Scientist: An arginine stands out on a helix of our target, a PadR family transcriptional regulator from Actinomycetes, in a site that mixes acidic residues with a hydrophobic patch.

The target sequence is: MSQDIPVTGYAILGLLTFGDELTGYEIKQRADVTLRFYWVSPAMSQIYTELRRLADHGLVRADSRADGGRDVTTYAITAAGEDALRSWMDETPAGFPVLKHTVLLRLLVGHATEPQQSRRMLHDYLIELDQALHDLSEVRESLRGADGHGQPFRFPSLVADWGLDHFAAEARHARRALESLAETDSETDSETDSETGGGGGRAAE

The binder is a nanobody, numbered sequentially along its chain, and starts as: QLQLVESGGGLVQAGGSMRLSCAASRNIASARMGWHRQAPGKQRELVAKIGGDSTTYADSVKGRFTISRDNTKNTVYLQMNSLKVEDTAVYYCAAKLFFQNNDYWGQGTQVTVSS

Folding the sequences together gives this model.
Amino acid sequence: MSQDIPVTGYAILGLLTFGDELTGYEIKQRADVTLRFYWVSPAMSQIYTELRRLADHGLVRADSRADGGRDVTTYAITAAGEDALRSWMDETPAGFPVLKHTVLLRLLVGHATEPQQSRRMLHDYLIELDQALHDLSEVRESLRGADGHGQPFRFPSLVADWGLDHFAAEARHARRALESLAETDSETDSETDSETGGGGGRAAE
Amino acid sequence: QLQLVESGGGLVQAGGSMRLSCAASRNIASARMGWHRQAPGKQRELVAKIGGDSTTYADSVKGRFTISRDNTKNTVYLQMNSLKVEDTAVYYCAAKLFFQNNDYWGQGTQVTVSS
């Protein structure tokens, strides 16, 4: 098994396991609709860099065809690519996720800014969460009828359900924080009465 | 670029049968495939769709039409039985790849049911 393939390479292999021949652009679209919510959707340049590496290792097959006066290249996973992905999943521990949550980081040290700034940040985050819930709900609905027992889309459906629960919980937490900040402001009228938070900055990345 | 090419349309007597085919230019085994139709002066409507093991039919064709696909040939079919004059329309093949933002459409094939 090649030790030279980065995690991004295995993620791209995973996107190619559903039986389709895809262009690089279609792989990007798939990453945007799936990986974006849980990990990262790589930039186009990185996708092509990794596709070249995967093809050099025989893990994907590239086919070029003329289409209306221009070449169109599609990619498909090979049997070797399927074996490599399986071996990587079987032999590499998934690891515990490292949470890089900038909203929580800034809330943790919220005493360093005005309370209105923290409320604005939380409000903006709620808008982003509403958009993520909408987008992921559309993805989840698109899997209806193809996600039954024994179907490969069962697993993306499980992950989408998990993600919807996660973003919904994030929204509840953000709203609770806003309520807490509003109650504190109402009770004290000044930051000096409310600044009892211990300096928590040890969680820095 | 994905191309969809319909075939099998034409003129048929009411009560007759016809089979439409839609060939895709490359392997899209994971795609949700479907047939839509548009009668003169009406909006395009879903006729049948297939994705995974699931099929869906419009009420107006249920029991008369059957959608199927052969992934080894990259082709989806619409078997139309007990045809009515009301089934006269241009029939379009459509595909939506899972985890994609775009729909793909064929150019359509005319089905005319005469009384």

How do they meet?

Colleague: The structures are computed and so are the outcomes, so every effect on binding is a prediction, not a measurement. The binder's CDR1 loop lies along the target's acidic Asp20, Glu21 and Glu26. In CDR3, Phe99 rests against that helical arginine, Arg30, and a target patch including Phe18, Leu143, Phe153 and Pro156.

Scientist: Does the mutant with lysine in place of Ala29, threonine in place of Gln100 and serine in place of Asn101 tend to improve or spoil binding?

Colleague: It tends to improve predicted binding, and becomes our template, the design we mutate and compare against. In CDR1, Lys29 keeps a backbone hydrogen bond to target Asp20 and adds contact with Gly19. In CDR3, Thr100 lets go of target Glu26 but stays against Gln29, to which the binder's Ser101 now hydrogen-bonds. No single mutation can take the credit.

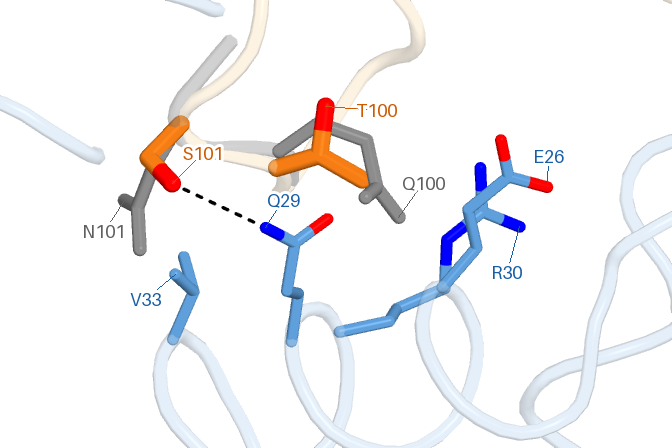
Threonine in place of Gln100 and serine in place of Asn101, with old side chains gray, new ones orange, and target Glu26, Gln29, Arg30 and Val33 blue. Each close-up shows one of several predicted models, with close polar atoms joined by dashes; the description keeps to bonds found in a majority of the models.

Scientist: Does histidine in place of Asn102 cost us anything?

Colleague: Yes, predicted binding weakens. The CDR3 asparagine only grazes target Gln29, and histidine finds no lasting partner. Over in CDR1, Arg26 and Asn27 lose contacts with target Glu21, so the harm may be indirect.

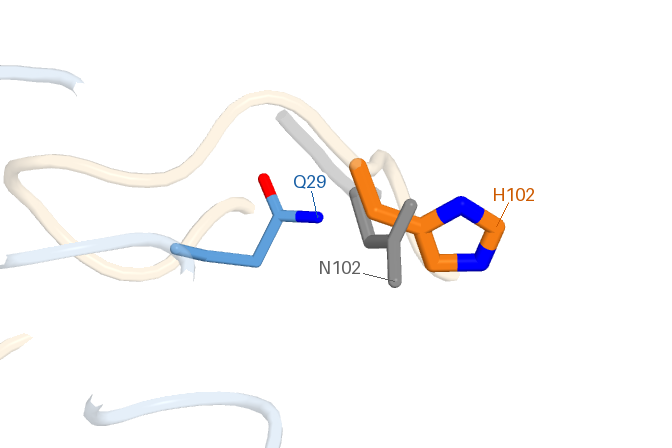
Histidine in place of Asn102, with target Gln29.

Scientist: Is it true that the mutant with arginine in place of Asn27, leucine in place of Gly51 and threonine in place of Ser101 binds more poorly than the template?

Colleague: No, it is predicted to bind more strongly, and all three carry forward. Leu51 gives CDR2 a hydrophobic side chain against target Ala146, where glycine had none to offer. Arg27 preserves the contacts with target Glu21, and Thr101 the hydrogen bond to target Gln29. The binder's Leu97 also reaches target Leu22.

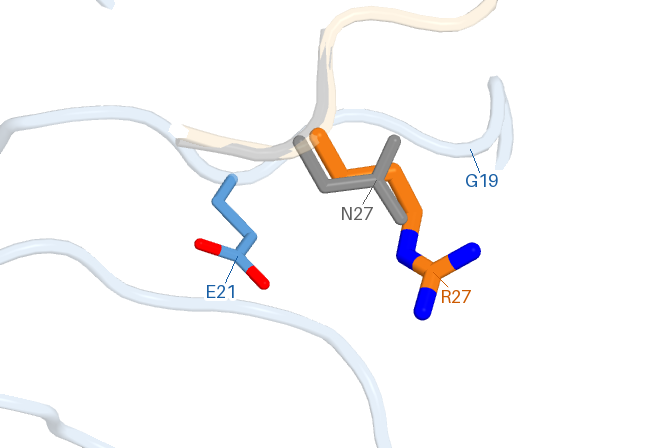
Arginine in place of Asn27, with target Gly19 and Glu21.

Scientist: Gain, loss or no change from phenylalanine in place of Leu51, serine in place of Thr100 and arginine in place of Thr101?

Colleague: Essentially no predicted change, so the template stays. Phe51 spreads onto target Leu143, Arg144 and Phe153, and Ser100 hydrogen-bonds to target Gln29. Arg101 trades its own bond there for contact with target Val33, bringing its positive charge near the target's Arg36. Gains and penalties may cancel.

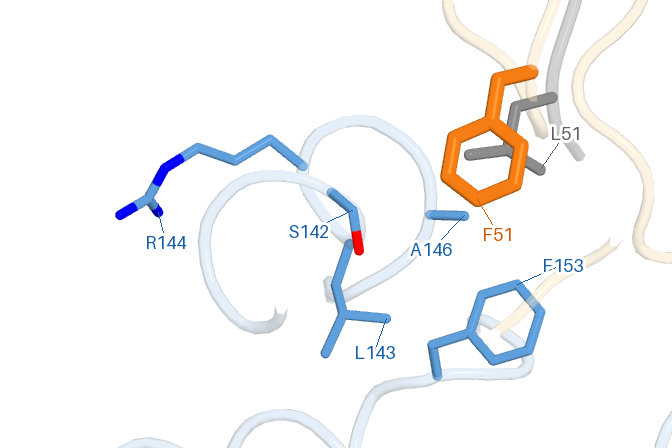
Phenylalanine in place of Leu51, with target Leu143, Arg144, Ala146 and Phe153.

Scientist: Could you tell me whether asparagine in place of Arg27, phenylalanine in place of Leu51 and aspartate in place of Asn102 improve or spoil binding?

Colleague: They tend to spoil it in the prediction. Asn27 still holds target Glu21, Phe51 adds target Gly145 and Phe153, and Asp102 hydrogen-bonds to target Gln29. Apart from the binder's Leu97 leaving target Leu22, the contacts offer little explanation.

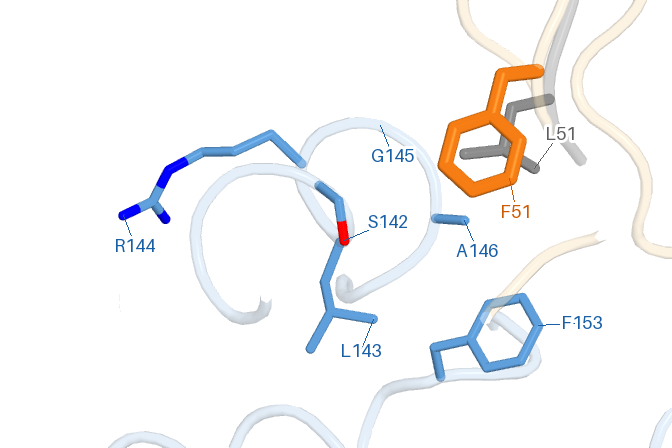
Phenylalanine in place of Leu51, with target Gly145, Ala146 and Phe153.

Scientist: Is there a cost to glutamine in place of Leu51, tryptophan in place of Phe99 and tryptophan in place of Thr101?

Colleague: Yes, modelled binding drops. Gln51 stays against target Ala146 and Trp101 lies on target Gln29 and Val33, but Trp99 loses the target's aromatic Phe18 and Phe153. The binder's Arg32 also gives up its bond to target Ser142. The larger ring at 99 may fit the patch less well, though this mutant doesn't isolate it.

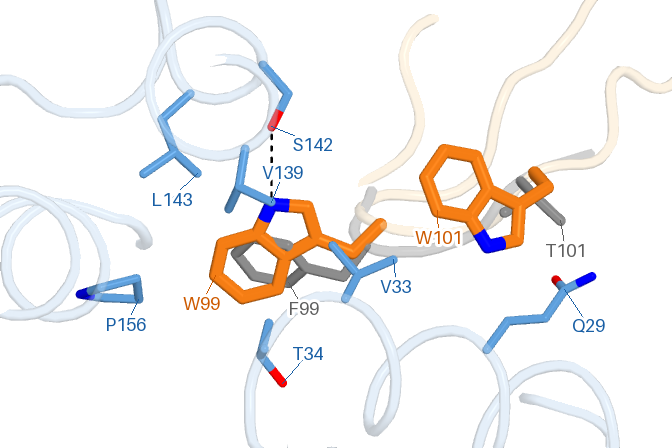
Tryptophan in place of both Phe99 and Thr101, with target Gln29, Val33, Thr34, Leu143 and Pro156.

Scientist: In your opinion, is binding poorer with alanine in place of Ser30, serine in place of Phe98 and glutamate in place of Tyr104?

Colleague: Yes, it is predicted to be far poorer. In CDR1, Ala30 lacks the hydroxyl that bonds to target Asp20. In CDR3, Ser98 keeps the backbone bond to target Arg30 but loses Ser142 and Leu143. Glu104 drops the hydrogen bond to target Glu26, which may repel it. The blame can't be divided here.

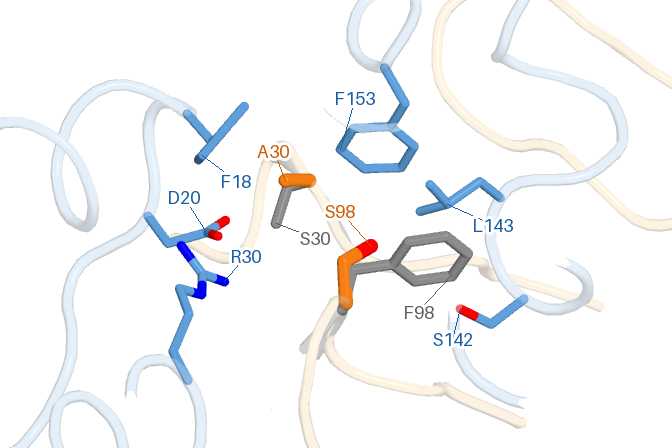
Alanine in place of Ser30 and serine in place of Phe98, with target Asp20, Arg30, Ser142, Leu143 and Phe153.

Scientist: Gain, loss or no change from glycine in place of Ile28, glutamate in place of Asp53 and tyrosine in place of Leu97?

Colleague: A predicted loss. Tyr97 in CDR3 adds contact with target Asp20, but Glu53 in CDR2 loses a faint touch on target Gln151, and the binder's Phe99 slips off target Phe18. Position 28 hardly meets the target either way, so glycine might act by loosening CDR1.

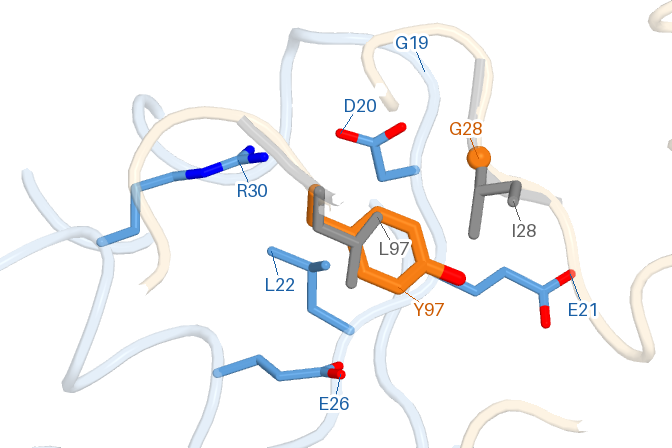
Tyrosine in place of Leu97 and glycine in place of Ile28, with target Gly19, Asp20, Leu22 and Glu26.

Scientist: Do tryptophan in place of Phe98, glutamine in place of Thr100 and aspartate in place of Asn102 tend to improve or spoil binding?

Colleague: They seem to do neither, as modelled, so none is kept. Trp98 reaches target Phe18 and Thr34 but gives up the backbone bond to Arg30. Gln100 only skims the target and Asp102 has no stable partner, while CDR2 gains contacts with target Gln151 and Phe153. It looks like an even exchange.

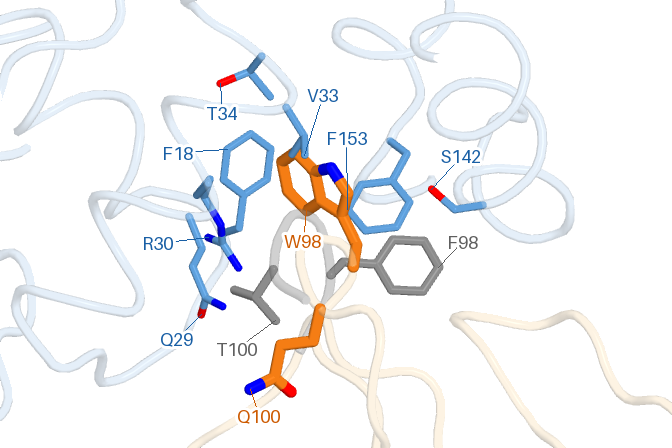
Tryptophan in place of Phe98 and glutamine in place of Thr100, with target Phe18, Gln29, Arg30, Thr34 and Phe153.

Scientist: Does aspartate in place of Asn102 cost anything by itself?

Colleague: No cost; predicted binding holds, and the template is unchanged. Asp102 turns a glancing contact with target Gln29 into a hydrogen bond, while the binder's Phe99 loses target Phe18. A new hydrogen bond need not bring a net gain.

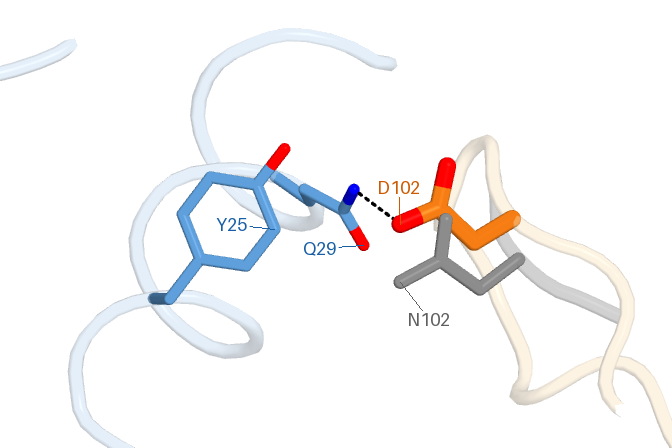
Aspartate in place of Asn102, with target Tyr25 and Gln29.

Scientist: Is it true that the mutant with phenylalanine in place of Arg32 binds more poorly?

Colleague: Yes, that is the prediction. This CDR1 arginine donates a hydrogen bond to the backbone of target Ser142. Phenylalanine's ring has no such donor and merely brushes that residue. The binder's Ser30 and Ser54 also lose contact with target Phe153 and Gly145, respectively.

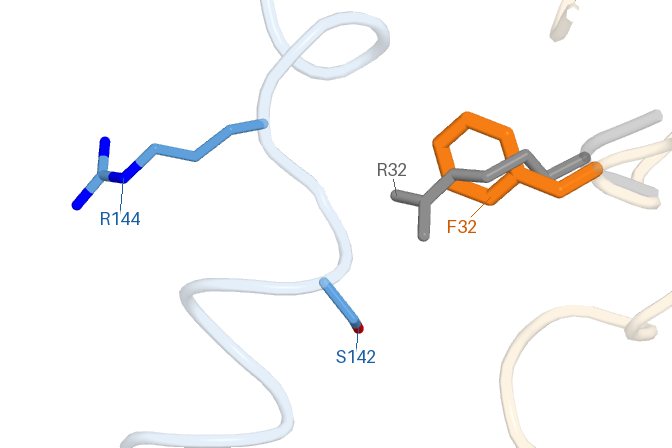
Phenylalanine in place of Arg32, with target Ser142 and Arg144.

Scientist: Gain, loss or no change from lysine in place of Arg26?

Colleague: A large predicted loss. Lys26 keeps the salt bridge to target Glu26 and the bond to the Glu21 backbone, but no longer lies against target Glu21 and Thr74. The binder's Ser25 and Leu97 lose contacts too. Charge alone seems insufficient, and arginine's longer reach and flat tip probably supply the fit.

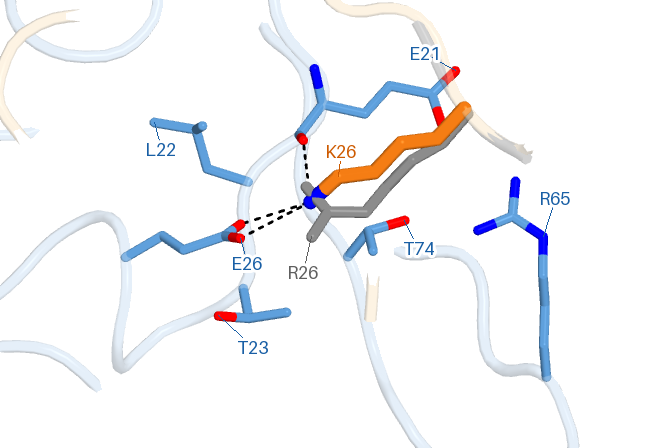
Lysine in place of Arg26, with target Glu21, Glu26 and Thr74.

Scientist: Would asparagine in place of Arg27, leucine in place of Ile28 and phenylalanine in place of Leu51 improve or spoil binding?

Colleague: They are predicted to spoil it badly. Positions 27 and 28 touch the target much as before, and Phe51 adds target Leu143 and Phe153. Meanwhile the binder's Phe99 loses target Phe18 and Phe153, so extra packing from CDR2 may fail to offset a poorer CDR3 fit.

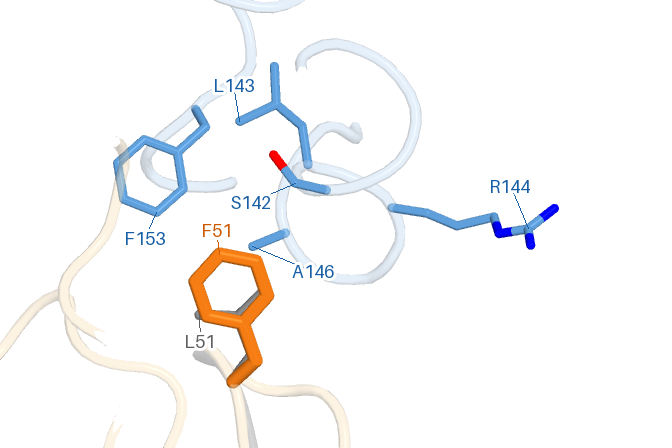
Phenylalanine in place of Leu51, with target Leu143, Ala146 and Phe153.

Scientist: Do we pay anything for histidine in place of Arg27, serine in place of Ala31 and leucine in place of Tyr104?

Colleague: Yes, computed binding falls sharply. Leu104 has no hydroxyl for target Glu26, and Ser31 loses a marginal contact with target Asp20. His27 retains the contacts with target Glu21, but histidine is mostly neutral, which may suit that acidic loop less well.

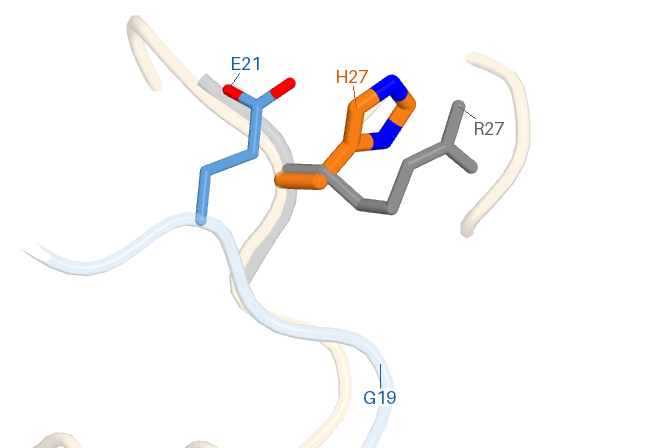
Histidine in place of Arg27, with target Gly19 and Glu21.

Scientist: Would you say binding is poorer with only asparagine in place of Arg27?

Colleague: Yes, far poorer by prediction. Both residues make the same kinds of contact with target Glu21, so those don't explain it. Elsewhere the binder loses contacts with target Arg65, Ser142 and Phe18. I infer that arginine's charge helps seat CDR1 on the acidic loop. This mutation may also contribute to the earlier losses that include it.

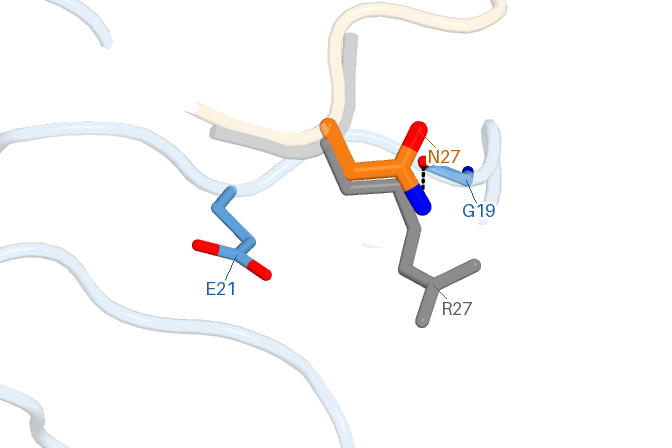
Asparagine in place of Arg27, with target Gly19 and Glu21.

Scientist: Gain, loss or no change from glycine in place of Phe98?

Colleague: A predicted gain, and this mutant becomes the template. The ring's contacts with target Ser142, Leu143 and Phe153 vanish, and the binder's Leu51 now reaches Phe153. Gly98 keeps its backbone bond to target Arg30, though neighbouring Phe99 loses its own. Glycine perhaps relieves crowding or backbone strain, but the contacts alone don't account for the gain.

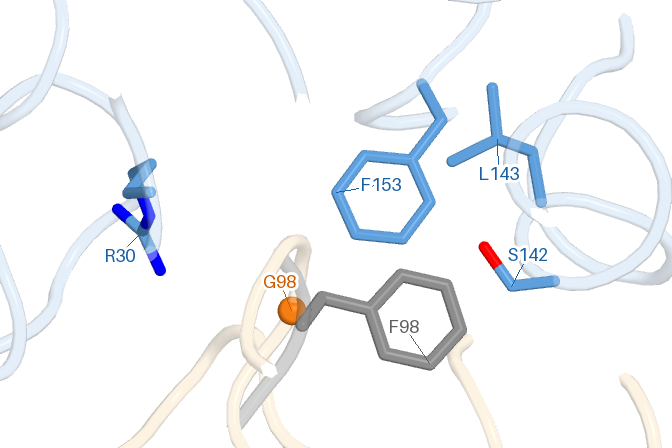
Glycine in place of Phe98, with target Arg30, Ser142, Leu143 and Phe153.

Scientist: Do leucine in place of Arg27, asparagine in place of Ser30 and alanine in place of Tyr104 tend to improve or spoil binding?

Colleague: They spoil predicted binding severely. The mutant can't be placed reliably on the target, so its contacts are unknown. In the template, the replaced side chains hydrogen-bond to target Gly19, Asp20, Arg30 and Glu26, and changing them together plausibly unseats the binder.

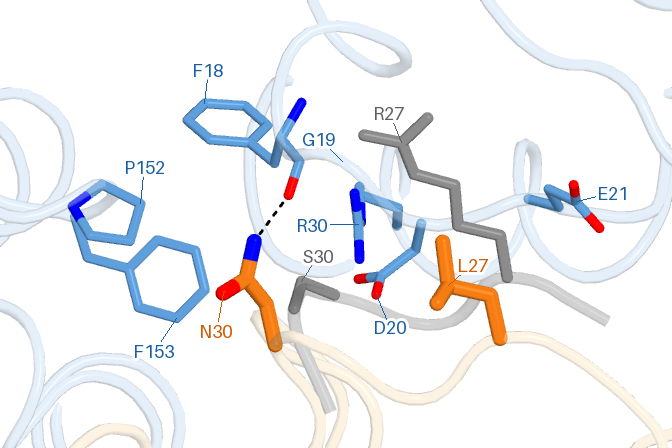
Asparagine in place of Ser30 and leucine in place of Arg27, with target Gly19, Asp20, Glu21, Arg30 and Phe153.

Scientist: Do serine in place of Arg26, serine in place of Leu97 and proline in place of Gly98 cost us anything?

Colleague: Yes, a great deal of predicted binding. Ser26 cannot form the salt bridge to target Glu26, and Ser97 no longer covers target Leu22 and Glu26. The binder's Asp53, Thr101 and Tyr104 lose hydrogen bonds as well. Pro98 settles against target Ser142, Leu143 and Phe153, but abandons the backbone bond to Arg30.

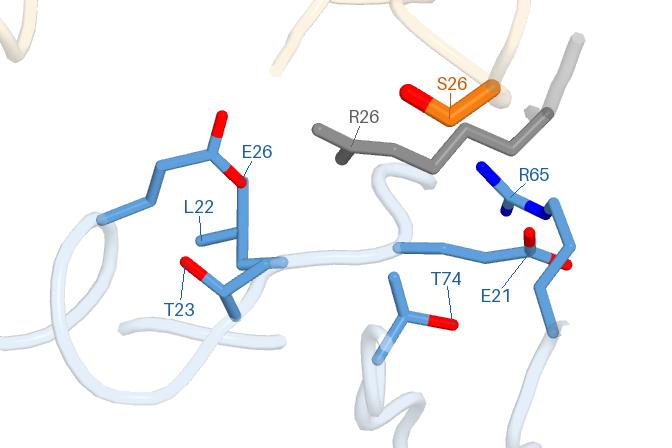
Serine in place of Arg26, with target Glu21, Glu26, Arg65 and Thr74.

Scientist: Which design comes out best overall?

Colleague: The template carrying Arg27, Lys29, Leu51, Gly98, Thr100 and Thr101. Its predicted binding is far better than the starting design's, with moderate confidence in the modelled interface.

Its sequence is: QLQLVESGGGLVQAGGSMRLSCAASRRIKSARMGWHRQAPGKQRELVAKILGDSTTYADSVKGRFTISRDNTKNTVYLQMNSLKVEDTAVYYCAAKLGFTTNDYWGQGTQVTVSS

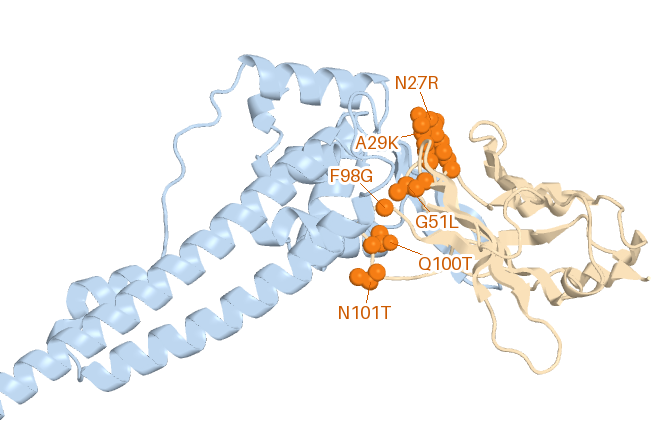
The whole final complex, with the target pale blue, the binder pale orange and side chains that differ from the start as orange spheres.

Scientist: So what does this target want from a binder?

Colleague: The predictions favor arginines in CDR1: at 26 and 27 against the target's acidic stretch, and at 32 to bond with the backbone around target Ser142. Each is supported by a single mutation, and even lysine falls short at 26. At 98 they favor glycine over phenylalanine.

With less certainty, since these change only in groups, they favor Phe99 and Leu51 on the hydrophobic patch, Leu97 against target Leu22, the hydroxyls of Ser30 and Tyr104 for target Asp20 and Glu26, and small polar residues at 100 and 101 beside target Gln29. They discourage stripping the acidic residues of their partners, and show no net benefit from mutants that add aromatic bulk at 51, 97, 98, 99 or 101.